# Reading the interface between a minibinder and YafO

The target was YafO from Marinobacter, an mRNA interferase, a kind of bacterial toxin that cleaves messenger RNA. Its binding site combined a strand near the N-terminus, the C-terminal helix, and neighboring helices and loops.

Target sequence: MVAVFTSKIIDGAVPEGQLKELVEDFREYKSTGRRPDSFGRDVPYDSDVTLKIIRDEEVQHIHLKEAESDWPIRAMQFQMTSDCHLLYCQGAMNDDHYLLIAILKPNAHDLARDNNVMYQVGKVAERFRSIY

Starting binder: QDDGDAYSEELESLVEALSSLSRALRAVEKSGDADEELKEILKEEYQPLTEILEAAAPELGIRKVPQ

Here is the predicted structure of the unmutated complex.
């Protein structure tokens, strides 16, 4: 069974009701493979500038549908891109455990180039993966 | 000054050490190289470590969301 955890970063940034919906959508997505309409591209970070800790802890991100926008009607999931990203990681010892770390917005691609932001994300992932 | 925003170095060091030990015990227990007596001992040792690690998670800002 999929277990979902949250970090203090996302807990402090997302109102409780919205966070609960996000967690429920994420749990369904990982449990069943059915894509929630709000979830788009789901990939790791693998650019030349990706911090080592982000690569080592295998941090991934899901592009989230932005308010008042729609995905293109014929898009594959990989083509569903946005500037609002949910950062998460899977457990190191438990492949059915996931940590929701942060939401990068409104300029997620630029925020992902901020080494201070991404180092904090990586440390949170590392702590989680040391335990689960 | 930032002790409230940073988790205890001691707790993080403890978690790292226990995690490394738990992973090692688990790996040997699941390998084909350990006999049944050794496997039983290893399993009995890493289960309490797992409990300690999970108890530490909230102190490191990791919250499990109920289903």
């Amino acid at each position: 069974m999929v277990a979902v955890f949250t970090s203090k970063i996302i807990d402090g940034a997302v109102p409780e009701g919205q966070l609960k919906e996000l967690v429920e959508d994420f749990r369904e997505y990982k449990s069943t493979g059915r894509r929630p309409d709000s979830f788009g591209r789901d990939v790791p970070y693998d650019s030349d500038v990706t911090l080592k800790i982000i690569r080592d802890e295998e941090v991934q991100h899901i592009h989230l549908k932005e308010a008042e926008s729609d995905w293109p009607i014929r898009a594959m999931q990989f083509q569903m891109t946005s500037d609002c990203h949910l950062l998460y990681c899977q457990g190191a010892m438990n492949d059915d455990h996931y940590l929701l770390i942060a939401i990068l917005k409104p300029n997620a691609h630029d925020l992902a180039r901020d080494n201070n932001v991404m180092y904090q994300v990586g440390k949170v992932a590392e702590r989680f993966r040391s335990i689960y | 000054q930032d002790d409230g925003d940073a988790y205890s170095e001691e707790l993080e060091s403890l978690v790292e050490a226990l995690s490394s030990l738990s992973r090692a015990l688990r790996a040997v227990e699941k390998s084909g190289d350990a006999d049944e007596e050794l496997k039983e001992i290893l399993k009995e040792e890493y289960q309490p470590l797992t409990e300690i690690l999970e108890a530490a998670a909230p102190e490191l800002g990791i919250r499990k969301v109920p289903q």

The binder had 67 residues, forming two helices and a tail with a short strand. All structures and binding effects described here were predicted by computer, not measured. Each trial changed the best design so far, called the template, and was judged against it.

## The second helix and the target's C-terminus

Introduced into the starting binder in trial 1, E54D was a neutral change for predicted binding. Glu54, in the binder's second helix, had rested against target Tyr132. The shorter aspartate kept the charge and the contact, and added a hydrogen bond to the tyrosine without evident benefit. The template stayed as it was.

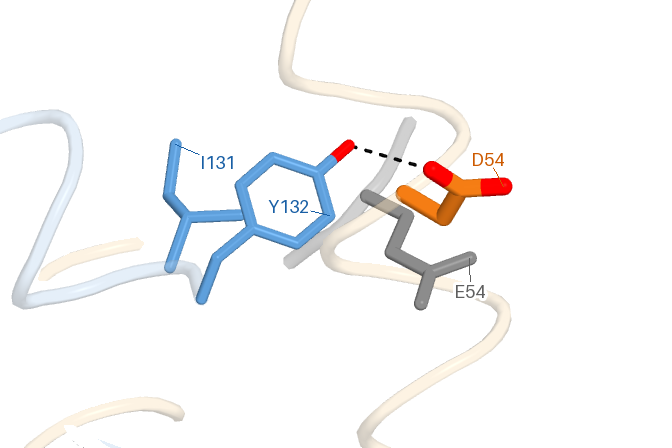
E54D beside target Ile131 and Tyr132, with the old side chain in gray, the new one in orange and target residues in blue. Dashes in these pictures mark polar contacts in a single prediction; the text goes by what most predictions agree on, which may be fewer bonds.

In trial 2, the effect of Y46W on predicted binding was a reduction. Tyr46, in the same binder helix, had no steady target contact, and tryptophan only grazed target Ser130. Elsewhere, binder Glu12 lost its salt bridge to target Arg127, while binder Arg26 met target Ala92 and approached the like-charged Arg129. The larger ring may have shifted how the helices sat.

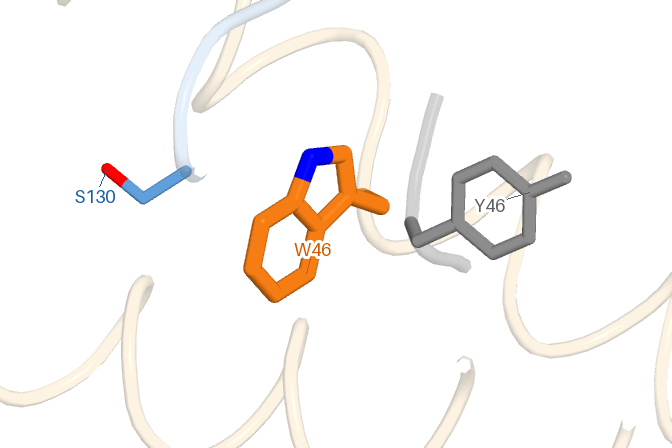
Y46W near target Ser130, with the old binder laid onto the new pose.

Computed affinity following Y46W and K64R, in trial 3, turned out lower. This time the tryptophan packed against target Met93, while arginine in the binder's strand lay against target Phe5 as lysine had. Since Y46W was unfavorable alone, the arginine's part remained unclear.

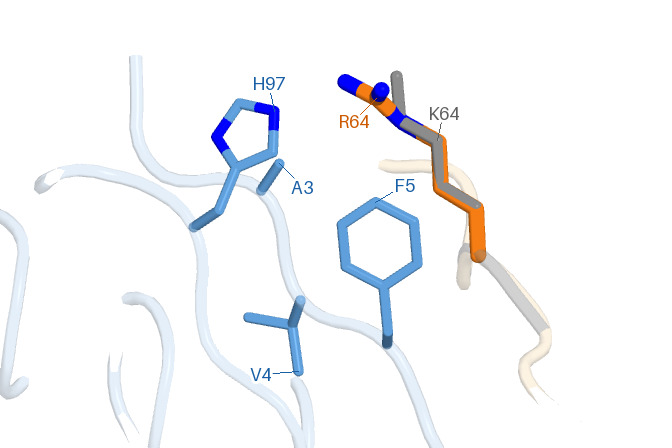
K64R with target Ala3, Val4, Phe5 and His97.

## The strand and its surroundings

Predicted affinity after L53Q and I62D, in trial 4, stood far below the template's. Leu53 in the binder's second helix had contacted target Ile131, and Ile62 in its strand had nestled among target Phe5, Arg127 and Phe128. The variant could not be placed reliably. Burying polar or charged groups against this largely hydrophobic surface was probably costly, though neither change was tested alone.

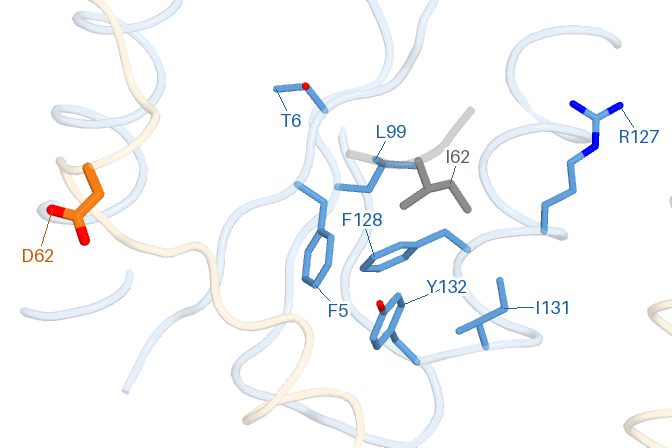
I62D laid onto the earlier design's pose, among target residues including Phe5, Arg127, Phe128 and Ile131.

In silico, K64M lowered affinity in trial 5. Methionine preserved the contact with target Phe5, but binder Val65 lost its packing against target Val4, and the backbone of binder Pro66 lost its hydrogen bond to target Arg27. Replacing the lysine apparently loosened the tail further along.

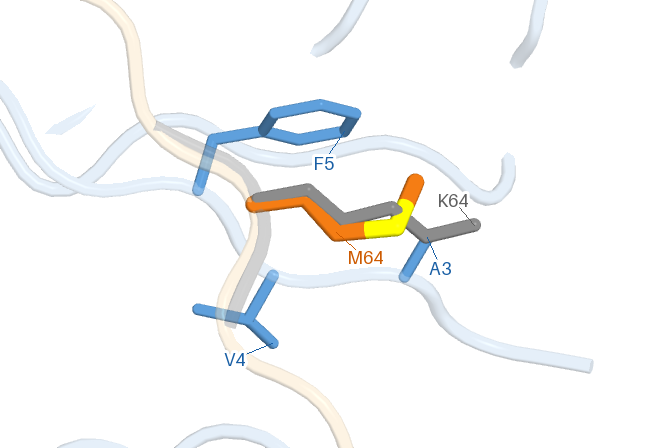
K64M beside target Ala3, Val4 and Phe5.

Introduced in trial 6, R63K was a setback for predicted binding. Binder Arg63 had paired its backbone with target Thr6, made a further hydrogen bond to that residue, and formed a salt bridge with target Asp11. Lysine kept only the backbone pairing, suggesting that arginine's reach and broad guanidinium group mattered beyond its charge.

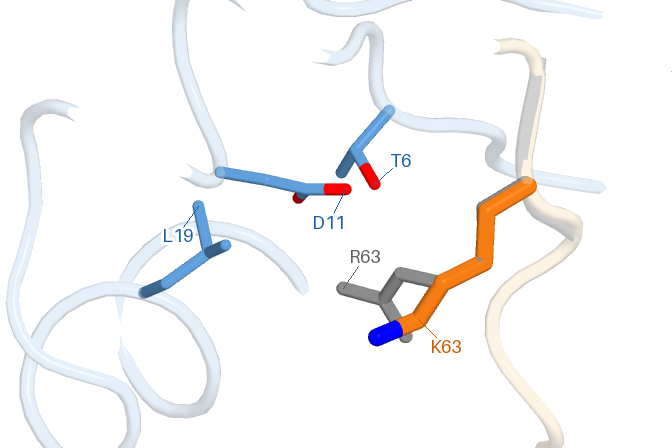
R63K with target Thr6, Asp11 and Leu19.

The computed effect of P66A, in trial 7, was weaker binding. In the binder's tail, the backbone hydrogen bond to target Arg27 gave way to glancing contact with target Glu24 and Arg27. Proline restricts the backbone, and may have held the tail in a suitable shape.

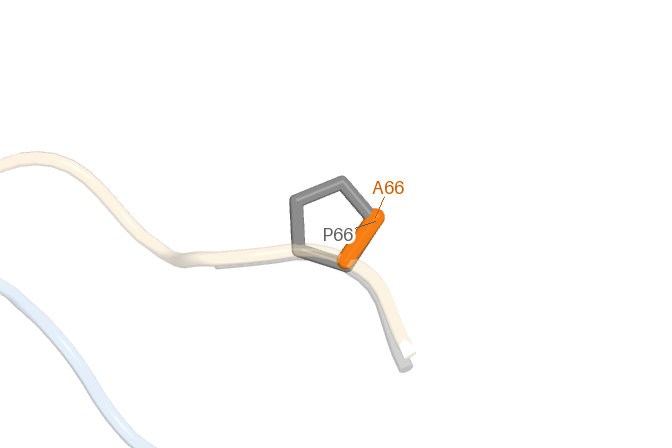
P66A, with no target residue close enough to be drawn.

Predicted affinity following R63G, in trial 8, turned out far lower. No reliable bound arrangement emerged. Glycine removed the side chain that had reached target Asp11, and its flexibility may also have undermined strand pairing at target Thr6, which lysine had preserved.

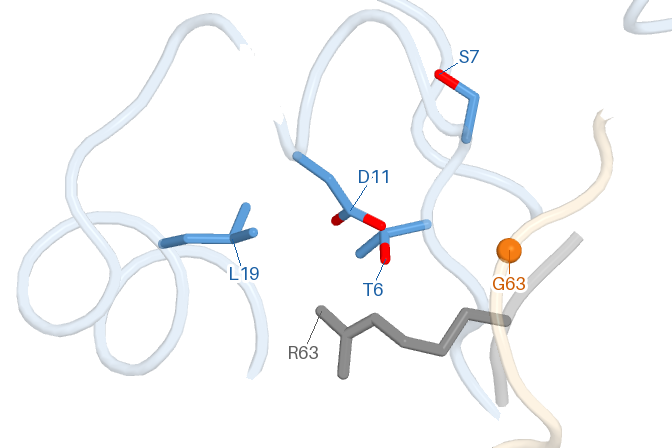
R63G with target Thr6, Ser7, Asp11 and Leu19.

## The helical face and its neighbors

Modelled affinity after V15Y, in trial 9, stood below the template's. Val15, in the binder's first helix, had brushed target Ser130 and Ile131, whereas tyrosine brushed target Arg127. The ring gained no firm packing, but these faint contacts did not explain the loss.

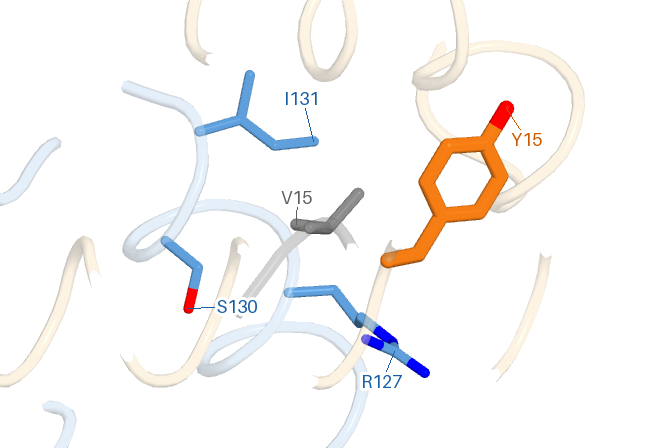
V15Y near target Arg127, Ser130 and Ile131.

Trial 10 combined E54D and K64R, which lowered affinity in silico. Binder Asp54 again hydrogen-bonded to target Tyr132, and binder Arg64 kept the contact with target Phe5. Because E54D alone was neutral, arginine was the likelier cause, although no lost contact showed why.

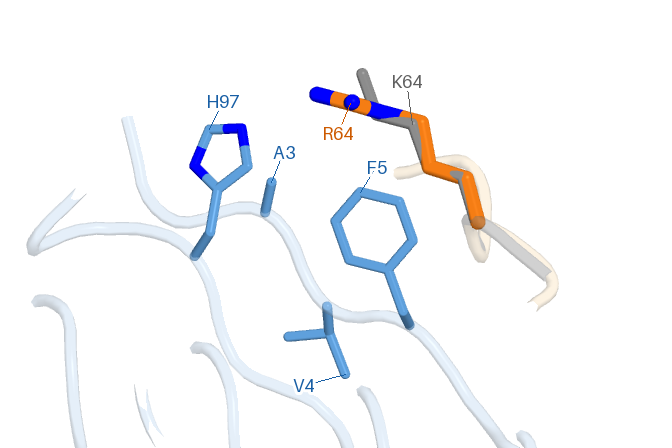
K64R alongside target Ala3, Val4, Phe5 and His97.

Introduced together in trial 11, E16V and L18V were an improvement for predicted binding. Neither position in the binder's first helix had made steady target contact. Now Val18 packed against target Ser130, and Val16 lightly touched target Lys123 and Glu126. Binder Glu12 gained a salt bridge to target Lys123, binder Val15 met target Glu126, and binder Ser19 hydrogen-bonded to target Glu57.

Removing a negative charge near target Glu126 and trimming the leucine may have let the helix settle differently, though neither change could be credited separately. Both were carried into the new template.

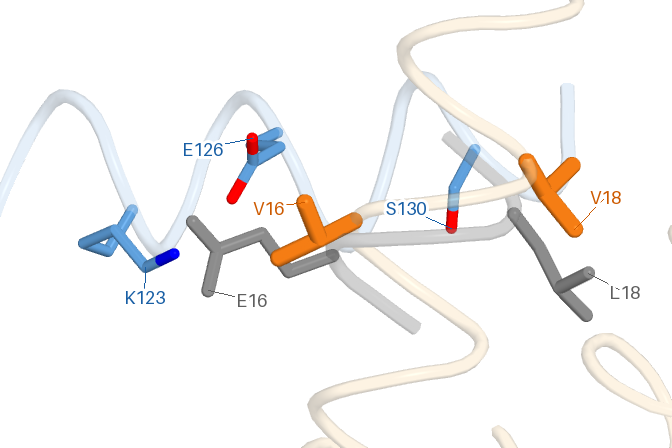
E16V and L18V with target Lys123, Glu126 and Ser130, the old binder laid onto the new pose.

Judged against this template, the predicted effect of E29L and Y46W in trial 12 was reduced binding. Binder Tyr46 had by now settled against target Met93, which binder Glu29 also grazed. Neither replacement held a steady target contact, and binder Val18 lost its packing on target Ser130. This fitted the earlier difficulty with tryptophan, though E29L may have contributed.

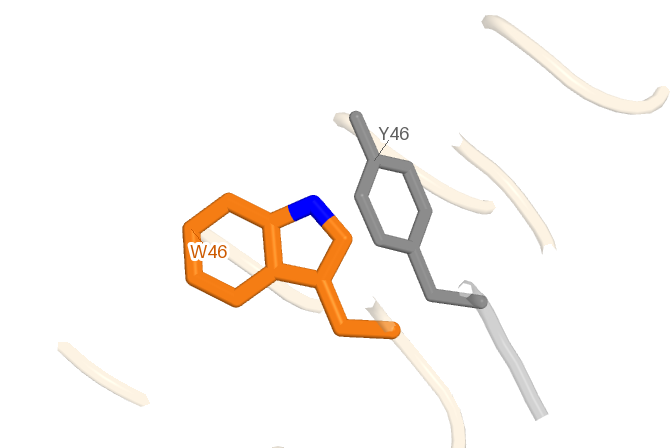
Y46W, with the old binder laid onto the new pose and no target residue near enough to draw.

## The helices and the binder's ends

Computed affinity following S19I and Q67N, in trial 13, turned out much lower. Isoleucine still touched target Glu126 but lacked serine's hydroxyl, and the hydrogen bond to target Glu57 disappeared. At the binder's tip, asparagine hydrogen-bonded to target Arg27 but gave up glutamine's contacts with target Met1 and Val2. Binder Glu12 lost target Lys123 as new salt bridges formed further along, suggesting a shifted first helix. The changes' separate effects were unresolved.

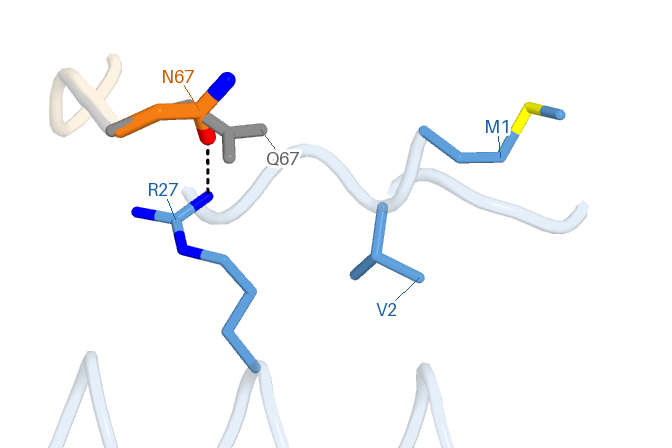
Q67N with target Met1, Val2 and Arg27.

Predicted affinity after G4D, in trial 14, stood level with the template's. Neither glycine nor aspartate at the start of the binder's first helix made steady target contact, and the change was not kept.

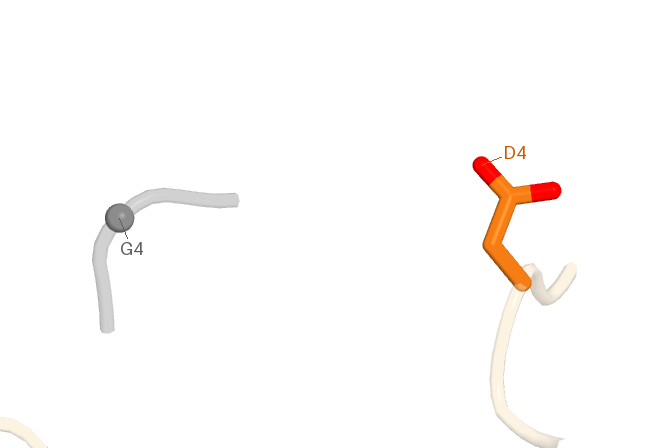
G4D, with the old binder laid onto the new pose and no target residue within drawing range.

In silico, S19P and R63K sharply lowered affinity in trial 15. Proline lost the hydrogen bond to target Glu57, and binder Glu12, Val15 and Val18 lost the contacts gained in trial 11. Lysine again kept only backbone pairing with target Thr6. Proline tends to disrupt helices, so it may have compounded the cost already seen for R63K.

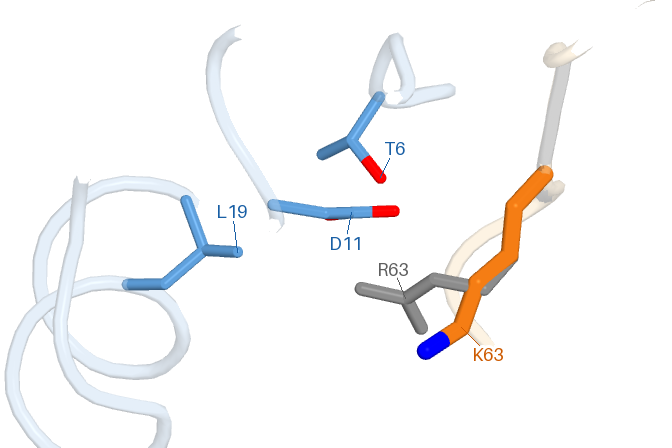
R63K beside target Thr6, Asp11 and Leu19.

Introduced in trial 16, G4W and G61A were a large setback for predicted binding. The variant had no dependable placement. Binder Gly4 had made no steady contact, whereas Gly61, in the loop before the strand, had shared a backbone hydrogen bond with target Lys8. That turn may have needed backbone angles that suit glycine, but a role for the tryptophan could not be excluded.

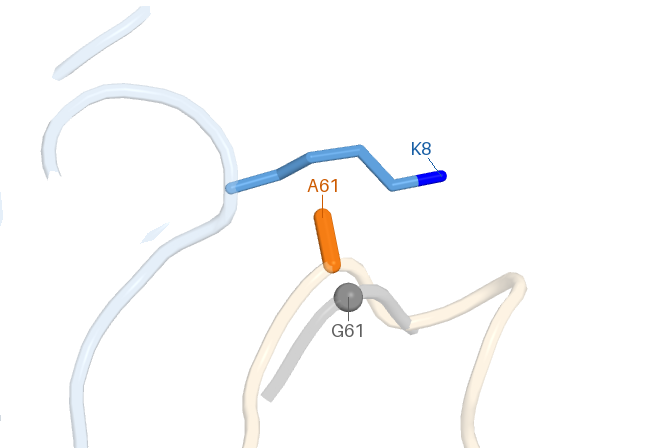
G61A beside target Lys8.

In trial 17, the effect of Q47E on predicted binding was an improvement, and the change was kept. Neither residue at this position in the binder's second helix steadily touched the target. Binder Ser19, Thr50 and Gln67 even lost contacts with target Glu57, Ile131 and Met1, respectively, so the contacts did not explain the gain.

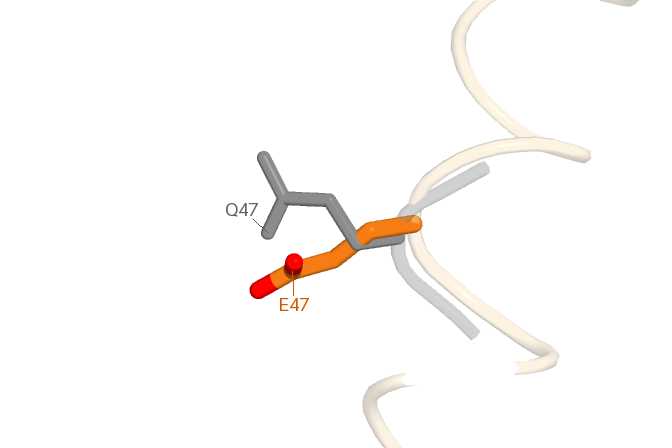
Q47E, with no target residue close enough to be shown.

## What YafO wants from a binder

The best design carried E16V, L18V and Q47E, and its predicted binding was far better than the starting binder's.

Final binder: QDDGDAYSEELESLVVAVSSLSRALRAVEKSGDADEELKEILKEEYEPLTEILEAAAPELGIRKVPQ

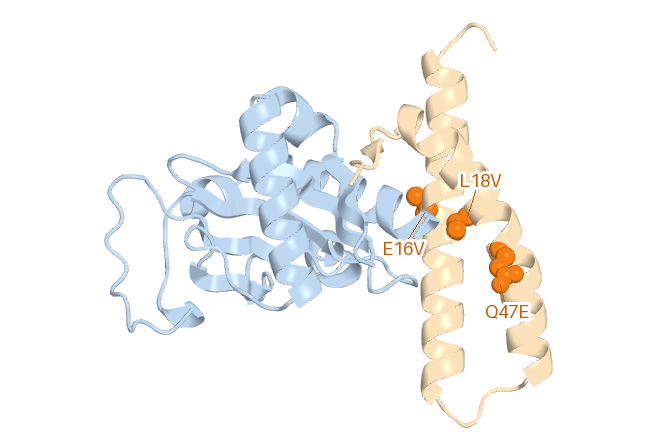
The final complex, with the target in pale blue, the binder in pale orange and side chains that differ from the start as orange spheres.

The predictions favored a tail that paired its backbone with the target, joining binder Gly61, Arg63 and Val65 to target Lys8, Thr6 and Val4. Along it, they favored hydrophobic Ile62 against target Phe5 and Phe128, arginine at 63 to reach target Asp11, lysine at 64 beside target Phe5, and proline at 66 near target Arg27.

On the helices, the favored design set acidic Glu12 against target Lys123 and Arg127, and compact valines at 15, 16 and 18 along the target's C-terminal helix. Binder Leu53 covered target Ile131, binder Tyr46 met target Met93, and either acidic residue served at 54 beside target Tyr132. Glutamate was preferred at binder position 47 despite making no steady contact.

The predictions argued against enlarging binder residues 15 and 46 to tyrosine and tryptophan, and against the replacements tried at 63, 64 and 66, even conservative ones. With less certainty, since these came only in paired changes, they also disfavored polar residues at 53 and 62, isoleucine or proline at 19, asparagine at 67, and the loss of Gly61.